# A minibinder for the bacterial ferric uptake regulation protein

This site on the ferric uptake regulation protein mixes hydrophobic side chains with many charged ones. A binder must cover the former without stranding the latter away from water or a partner.

Target: MKFTLNPVEFFRILRLPVNLKAHFLGKEEKTFIEFLRRTGQKVTRARCLVLEEVYRHHDHFDAEALYQRLEKRRAGVSRATVYRTLSLLDRSGLVRKMDLGEARSLYEHVLGHPHHDHLICVSCGRIFEFEHPGIEEIQNQICAQHGFEMHSHTQQIFGRCRDCRAGRSPAETS

Starting three-helix binder: NPDEYLTDEQARRLMAAAERMAQRYIKRGYSEQDARARGQRRVIMSLYRGLTVEDIEEDDAEEAAQ

Predicted complex (target, then binder):
């Protein structure tokens, strides 16, 4: 099993067309990026990670609870970035802020989104979306075996699609 | 609506960014193989999150300055 892409595989993934990359972007990501660019804000990995954590769970949370969840995941996002990003998310309409007085605020995300796992062809760049309830069951079993509480997961599988394994051109299939 | 691809030069810039990220992971105690995988994944996922090459390079530079 390969854990690192060789330079050719890495180069090919980097050269994927923009329209194929859009398969990873949920509505919330597209909305947030458009807002950041429109308002002159930097589009950063840290802000995107905050957005992802906000949309991972359907709950109410305050900013400190969100920070603790990101710290638990070792995301490398500062407390200041969490607070600033929640403000941006509120301004963009992606979270609803509830002021409780005494400098306390609760947040919840506005948009629902489906969870999608991805198969990514390293040869042609095609992305295939999949969902399988059995994956979460297996992940829960693994977590139980290690005494680990699962809060979230993501899965991307890199490989070669049927057409590339057979030597067929992906440009001719549409 | 033009399909847009990264140029060879842009892709090489991102490969360099991934290697710089990997070097920082190595300093944190990751093996060379794990560090490279993490750097590559970070760049790939940033692109799929909608970050531009320039966004990714700026993130890399800011992290390196810390």
């Amino acid at each position: 099993m390969k854990f690192t892409l060789n330079p050719v595989e890495f180069f090919r993934i980097l050269r994927l067309p923009v329209n194929l990359k859009a398969h990873f972007l949920g509505k919330e990501e597209k909305t947030f990026i458009e807002f950041l660019r429109r308002t002159g804000q930097k589009v950063t990995r840290a802000r995107c990670l905050v957005l992802e954590e906000v949309y991972r769970h359907h709950d109410h949370f305050d900013a400190e609870a969100l920070y603790q969840r990101l710290e638990k995941r070792r995301a490398g996002v500062s407390r200041a970035t969490v607070y600033r990003t929640l403000s941006l998310l509120d301004r963009s309409g992606l979270v609803r802020k509830m002021d409780l007085g005494e400098a306390r605020s609760l947040y919840e995300h506005v948009l629902g989104h489906p969870h999608h796992d991805h198969l990514i062809c390293v040869s042609c760049g095609r992305i295939f979306e999949f969902e399988h309830p059995g994956i979460e069951e297996i992940q829960n079993q693994i977590c139980a075996q290690h005494g680990f509480e699962m809060h979230s997961h993501t899965q991307q599988i890199f490989g070669r699609c049927r057409d590339c394994r057979a030597g067929r051109s992906p440009a001719e299939t549409s | 609506n033009p399909d847009e691809y990264l140029t060879d030069e842009q892709a090489r810039r991102l490969m360099a960014a991934a290697e710089r990220m990997a070097q920082r992971y190595i300093k944190r105690g990751y093996s060379e193989q794990d560090a490279r995988a993490r750097g590559q994944r970070r760049v790939i996922m940033s692109l799929y999150r909608g970050l531009t090459v320039e966004d990714i390079e700026e993130d890399d530079a800011e992290e390196a300055a810390q």

All structures and outcomes here come from computation, not measurement. Each mutant is compared with the template, the best design so far. Substitutions are in the binder, and the residues they contact are the target's.

## Q40R, D59E

Q40 packs against target L5 and F10 and hydrogen-bonds to the L5 backbone; D59 contacts T44 and the R45 backbone. The mutant is predicted to bind far worse, with no reliable placement. Longer side chains may overshoot these backbone partners.

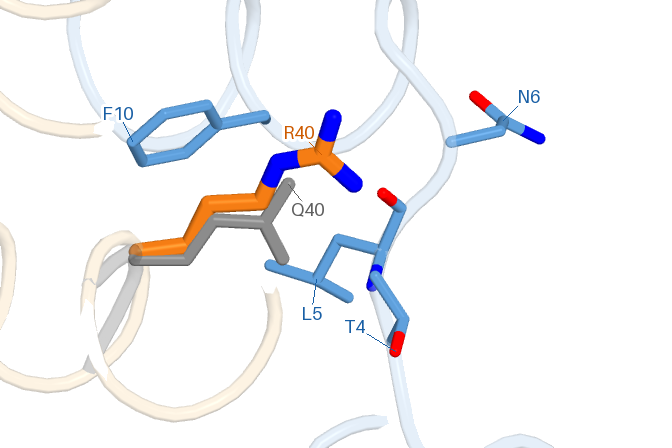
Q40R near target L5 and F10, with the old side chain gray, the new orange and target residues blue. Here and below, any dashes link polar atoms that lie close in one sampled model; the text follows the consensus of the predictions, so the two can differ.

## A18V, Y48F, L51R, E62M

A18 touches target F10, Y48 touches K21 and F24, L51 covers V43 through R45, and E62 pairs with K42. Predicted binding is much worse, and the pose is uncertain. Arginine beside target R45 and a lost salt bridge are plausible costs.

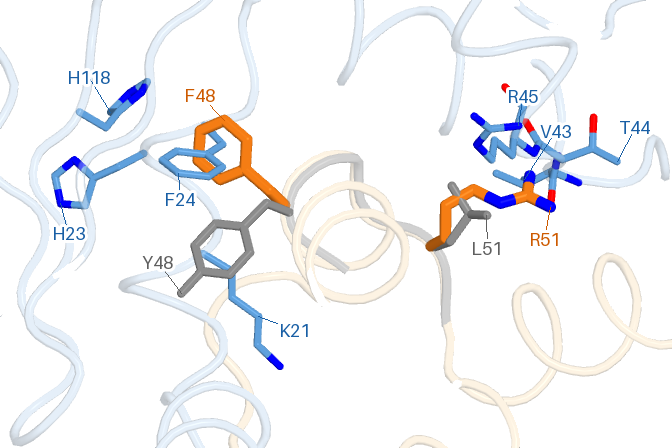
Y48F and L51R near target K21, F24 and R45.

## D8E, R49A

D8 contacts target F11 and pairs with R15. R49 pairs with E52 but crowds the like charge of R45. These substitutions are predicted to improve binding, and the mutant becomes the template.

E8 keeps both contacts, while A49 only grazes target I33, R37 and V43. The pose shifts, and binder R38 takes over the E52 salt bridge. Relieving repulsion may help, although binder R28 now approaches R45.

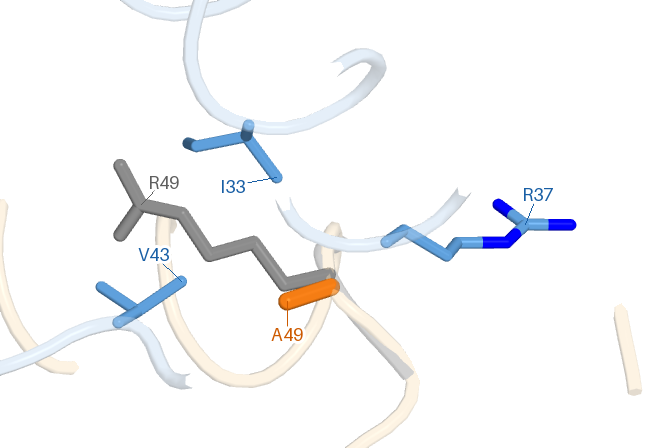
R49A with target I33, R37 and V43.

## E8D, A11K, Q40A, Y48D

E8 pairs with target R15, A11 nestles against F11, L14 and R15, and Q40 holds the L5 backbone. Y48 now spans A22 to E34, hydrogen-bonding to the latter. The mutant is predicted to bind far worse and has no dependable pose. Lysine may fit poorly in alanine's space beside R15.

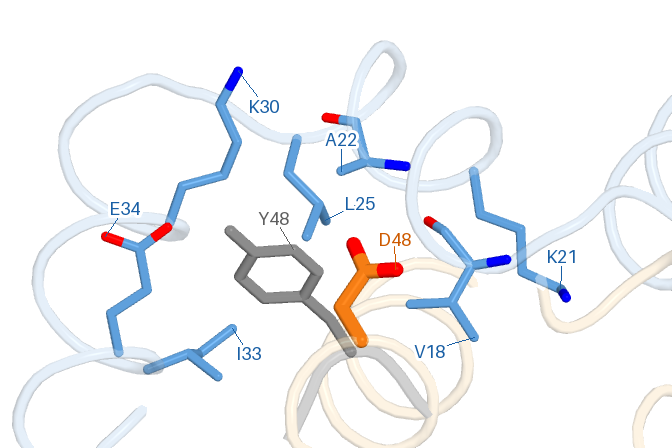
Y48D near target L25, I33 and E34.

## P2N, L6F, E8D, A49R

P2 skims target P17 and V18, L6 contacts L14 and the R15 backbone, E8 pairs with R15, and A49 brushes R37. The set is predicted to impair binding severely, leaving the placement unresolved. Two substitutions restore starting residues, and the added bulk at 6 may also matter.

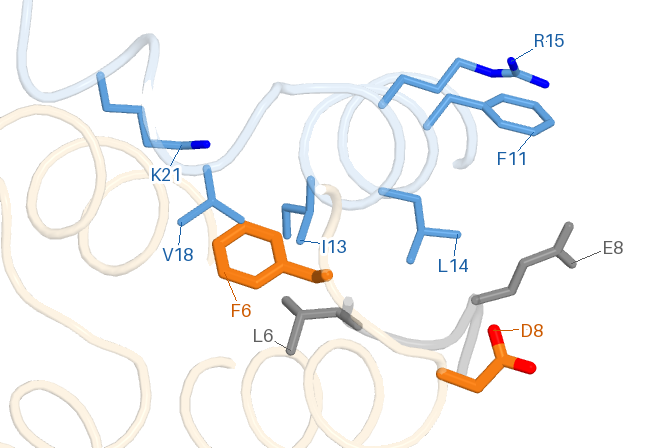
L6F and E8D near target F11, L14 and R15.

## Y5I, L6M, I44E, L47M

Y5 rests on target P17, L6 on L14, I44 on F10, K21 and L25, and L47 on K21. This mutant is predicted to bind far worse, without a credible pose. Burying glutamate against F10 and L25 is a likely penalty.

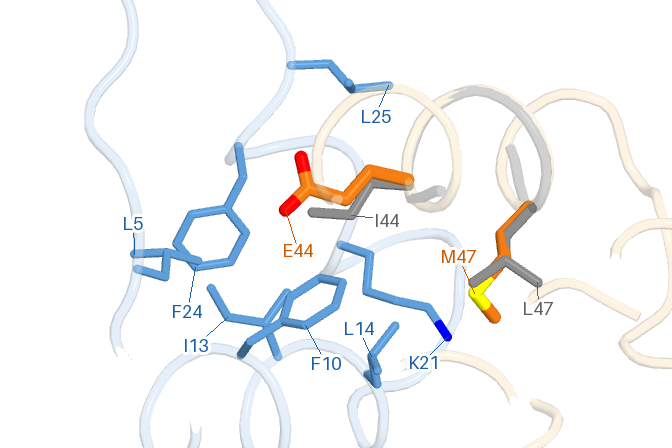
I44E and L47M near target F10, K21 and L25.

## E8K, A11E, R42M, E63K

E8 and E63 pair with target R15 and R45, A11 touches F11, L14 and R15, and R42 contacts R45 and C48. Binding is predicted to be far worse, and no clear pose emerges. Both new lysines would face arginines, probably turning attraction into repulsion.

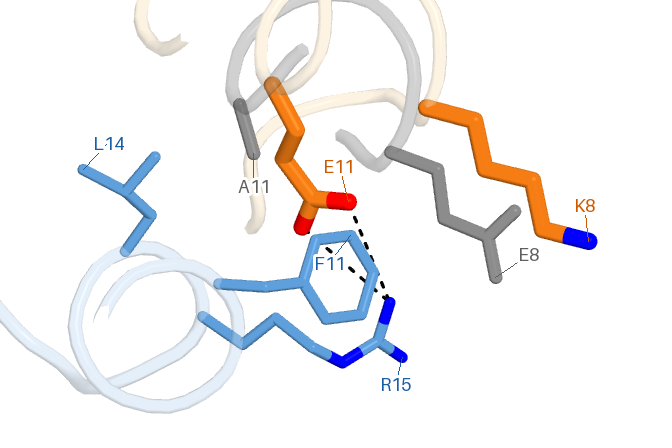
A11E and E8K with target F11, L14 and R15.

## R41K, E63L

R41 touches target K2, hydrogen-bonds to the F24 backbone and pairs with E29; E63 pairs with R45. The mutant is predicted to bind worse. K41 retains only E29, and L63 finds no lasting partner. Lysine keeps the charge but seemingly cannot match arginine's branched hydrogen-bonding group.

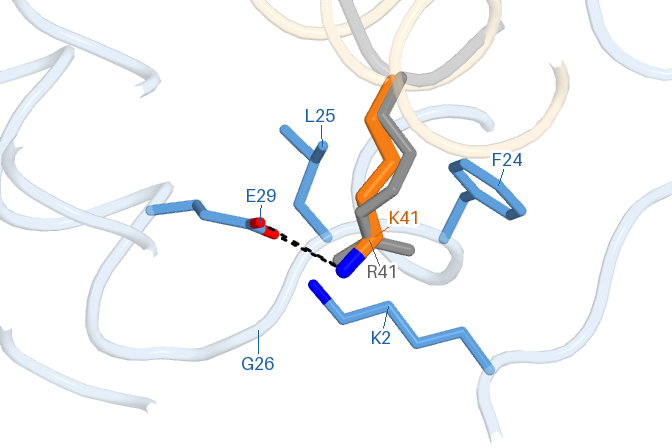
R41K with target K2, F24 and E29.

## L6G, Q40N, R42Q, E63A

L6 and Q40 hold the target backbone at R15 and L5, while R42 and E63 contact R45. Together the substitutions are predicted to impair binding greatly. G6 hardly reaches the target, N40 bonds to F3 instead, Q42 keeps R45, and A63 disengages. Binder E8 also loses its salt bridge, so several anchors appear to loosen together.

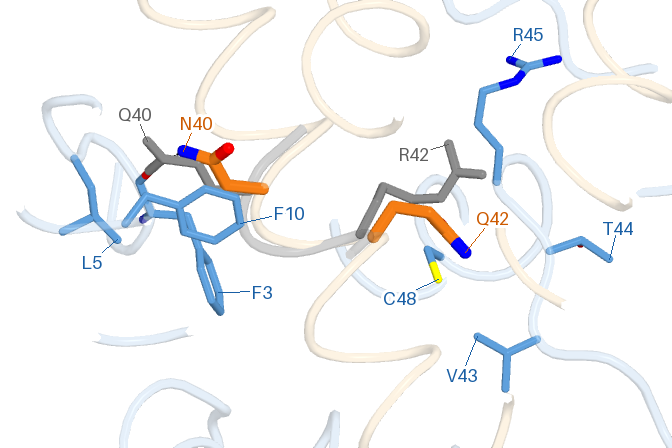
Q40N and R42Q near target F3, L5 and R45.

## Y25F, R38W, V43K, E63R

Y25 touches target L49, R38 pairs with E52 near R56, V43 packs against F10, and E63 pairs with R45. The mutant is predicted to bind much worse and cannot be placed reliably. Positive charges against F10 and R45 are both suspect.

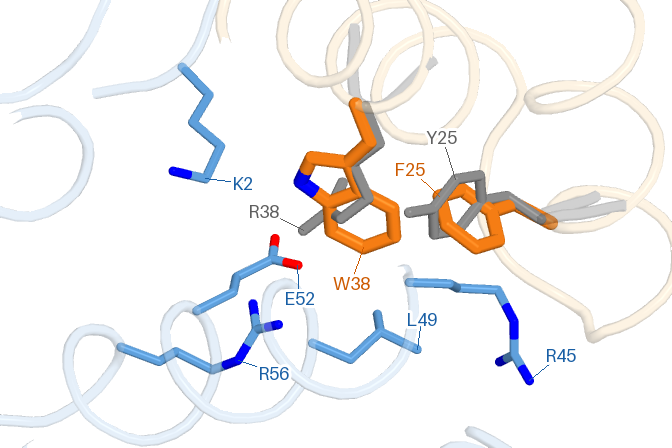
R38W and Y25F near target L49, E52 and R56.

## Q40A, R42W, L47F, D59Y

Q40 holds the target L5 backbone, R42 touches R45 and C48, L47 touches K21, and D59 pairs with K42. Predicted binding is far worse, with the pose again in doubt. Removing a hydrogen bond and a salt bridge may outweigh any aromatic packing.

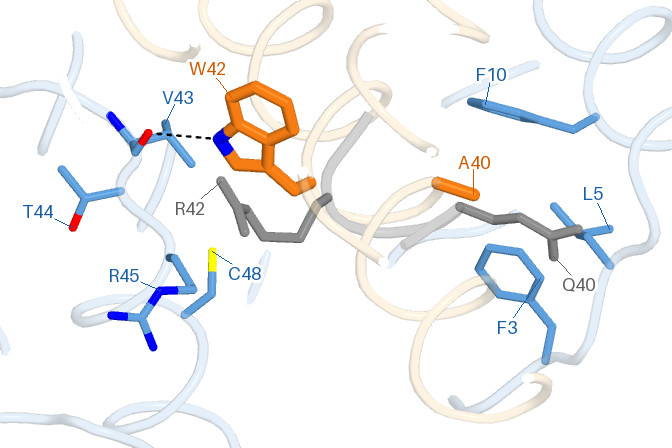
R42W and Q40A near target L5, F10 and R45.

## R12Q, L47F

R12 lies against target F11, and L47 against K21. The pair is predicted to impair binding. Q12 keeps F11 and F47 adds V18, but binder E8 loses its R15 salt bridge, which may cost more than the packing gains.

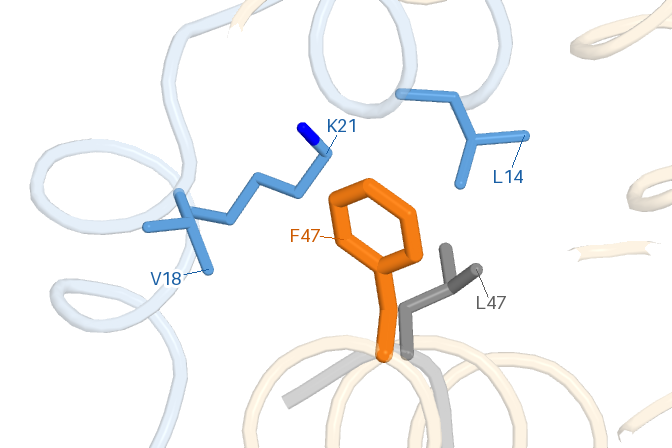
L47F with target L14, V18 and K21.

## I44T, E63V

I44 covers target F10, K21 and L25, and E63 pairs with R45. This mutant is predicted to bind far worse. T44 retains only L25, V63 touches R45 without balancing its charge, and binder D59 loses K42. Reduced hydrophobic cover and two lost salt bridges probably combine.

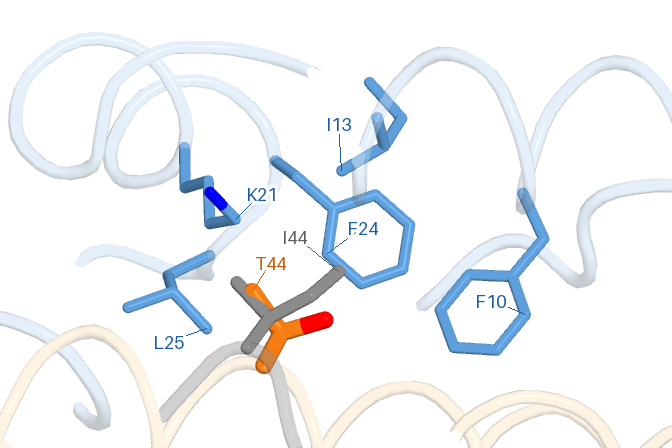
I44T near target F10, K21 and L25.

## R12Y, R38L, R42Q, I44L

R12 touches target F11, R38 pairs with E52 near R56, R42 contacts R45 and C48, and I44 covers F10, K21 and L25. The mutant is predicted to bind better and becomes the template.

Y12 keeps F11, L38 packs against L49 and E52, Q42 stays on R45, and L44 keeps F10 and L25. Binder D34 gains a salt bridge with R73. Shedding three arginines near a basic surface plausibly helps, though no substitution can be credited alone.

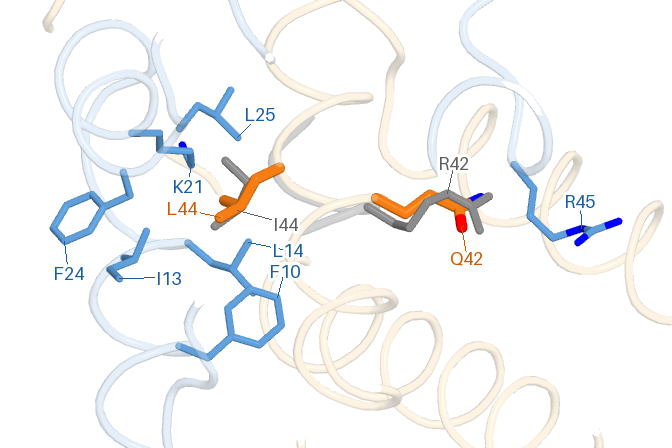
I44L and R42Q with target F10, L25 and R45.

## Y25L, Y30M

Y25 contacts target R45 and L49; Y30 contacts R73 and A75. These substitutions are predicted to improve binding and are carried forward. Binder L25 makes only glancing contacts, and M30 keeps just A75. Elsewhere, binder A37 gains a backbone hydrogen bond with T4, and R28 no longer crowds R45. Slimmer side chains may let the binder seat better.

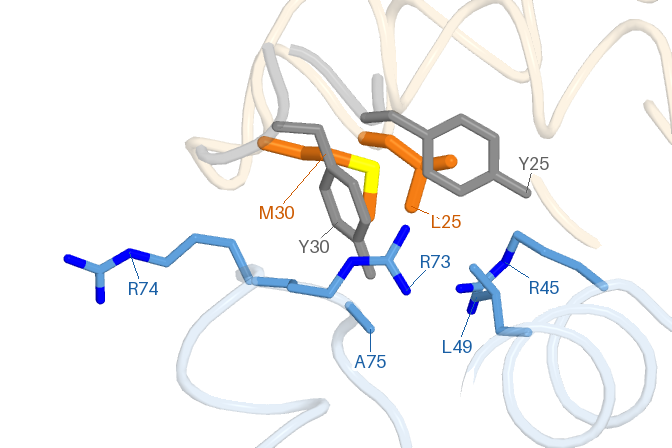
Y30M and Y25L near target L49, R73 and A75.

## L38F, Y48D

L38 packs against target L49 and E52, while Y48 spans A22 to E34. Predicted binding is essentially unchanged, so the template stays. F38 contacts R45, C48 and L49, and D48 retains only L25 and I33. Either the effects cancel or the tyrosine matters less than its many contacts suggest.

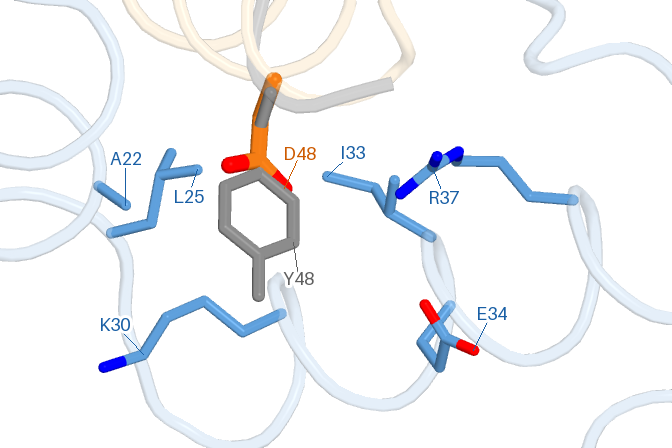
Y48D near target L25, K30 and I33.

## E8Y, Q40S, A49L, E62Q

E8 and E62 pair with target R15 and K42, Q40 holds the L5 backbone, and A49 touches R37. The mutant is predicted to bind far worse. Y8 keeps only F11, S40 loses the backbone bond, Q62 hydrogen-bonds to K42, and binder E63 loses its salt bridge. The larger side chain at 49 reaches I33, L36, R37 and V43, apparently without repaying these losses.

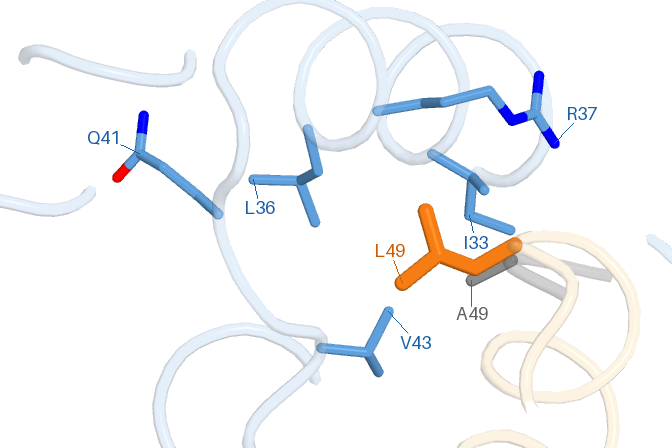
A49L with target I33, L36, R37 and V43.

## What this target asks of a binder

The best design carries D8E, R12Y, Y25L, Y30M, R38L, R42Q, I44L and R49A. It is predicted to bind far better than the start, with a confidently modelled interface.

Final binder: NPDEYLTEEQAYRLMAAAERMAQRLIKRGMSEQDARALGQRQVLMSLYAGLTVEDIEEDDAEEAAQ

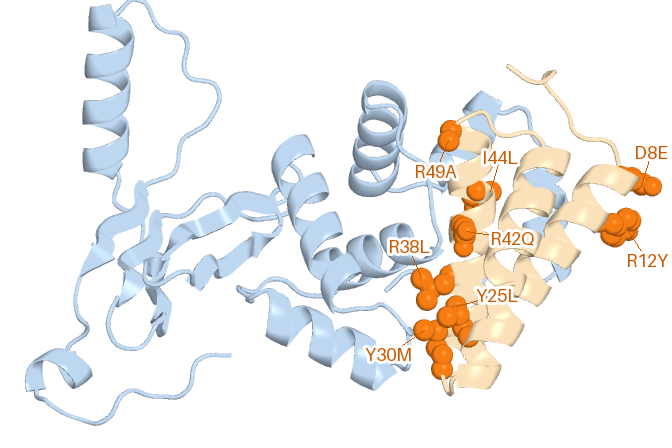
The final complex, with the target pale blue, the binder pale orange and substituted side chains as orange spheres.

Because substitutions came in groups, individual preferences remain inferences. The predictions favor hydrophobic cover over target F10, F11 and L14, supplied by binder L6, A11, L14, M15, A18, V43 and L44, with position 11 kept small. They favor Q40 and R41 for reaching the target backbone; every mutant replacing either is predicted to bind worse. Acidic binder residues suit the target's basic ones: E8 for R15, D34 for R73, D59 and E62 for K42, and E63 for R45.

Positions 12, 38, 42 and 49 appear to suit uncharged side chains, while 48 may be more tolerant than it looks. The predictions argue against positive charge facing target R15 or R45, polar groups at binder 43 and 44, and trading backbone hydrogen bonds or the acidic anchors for extra bulk.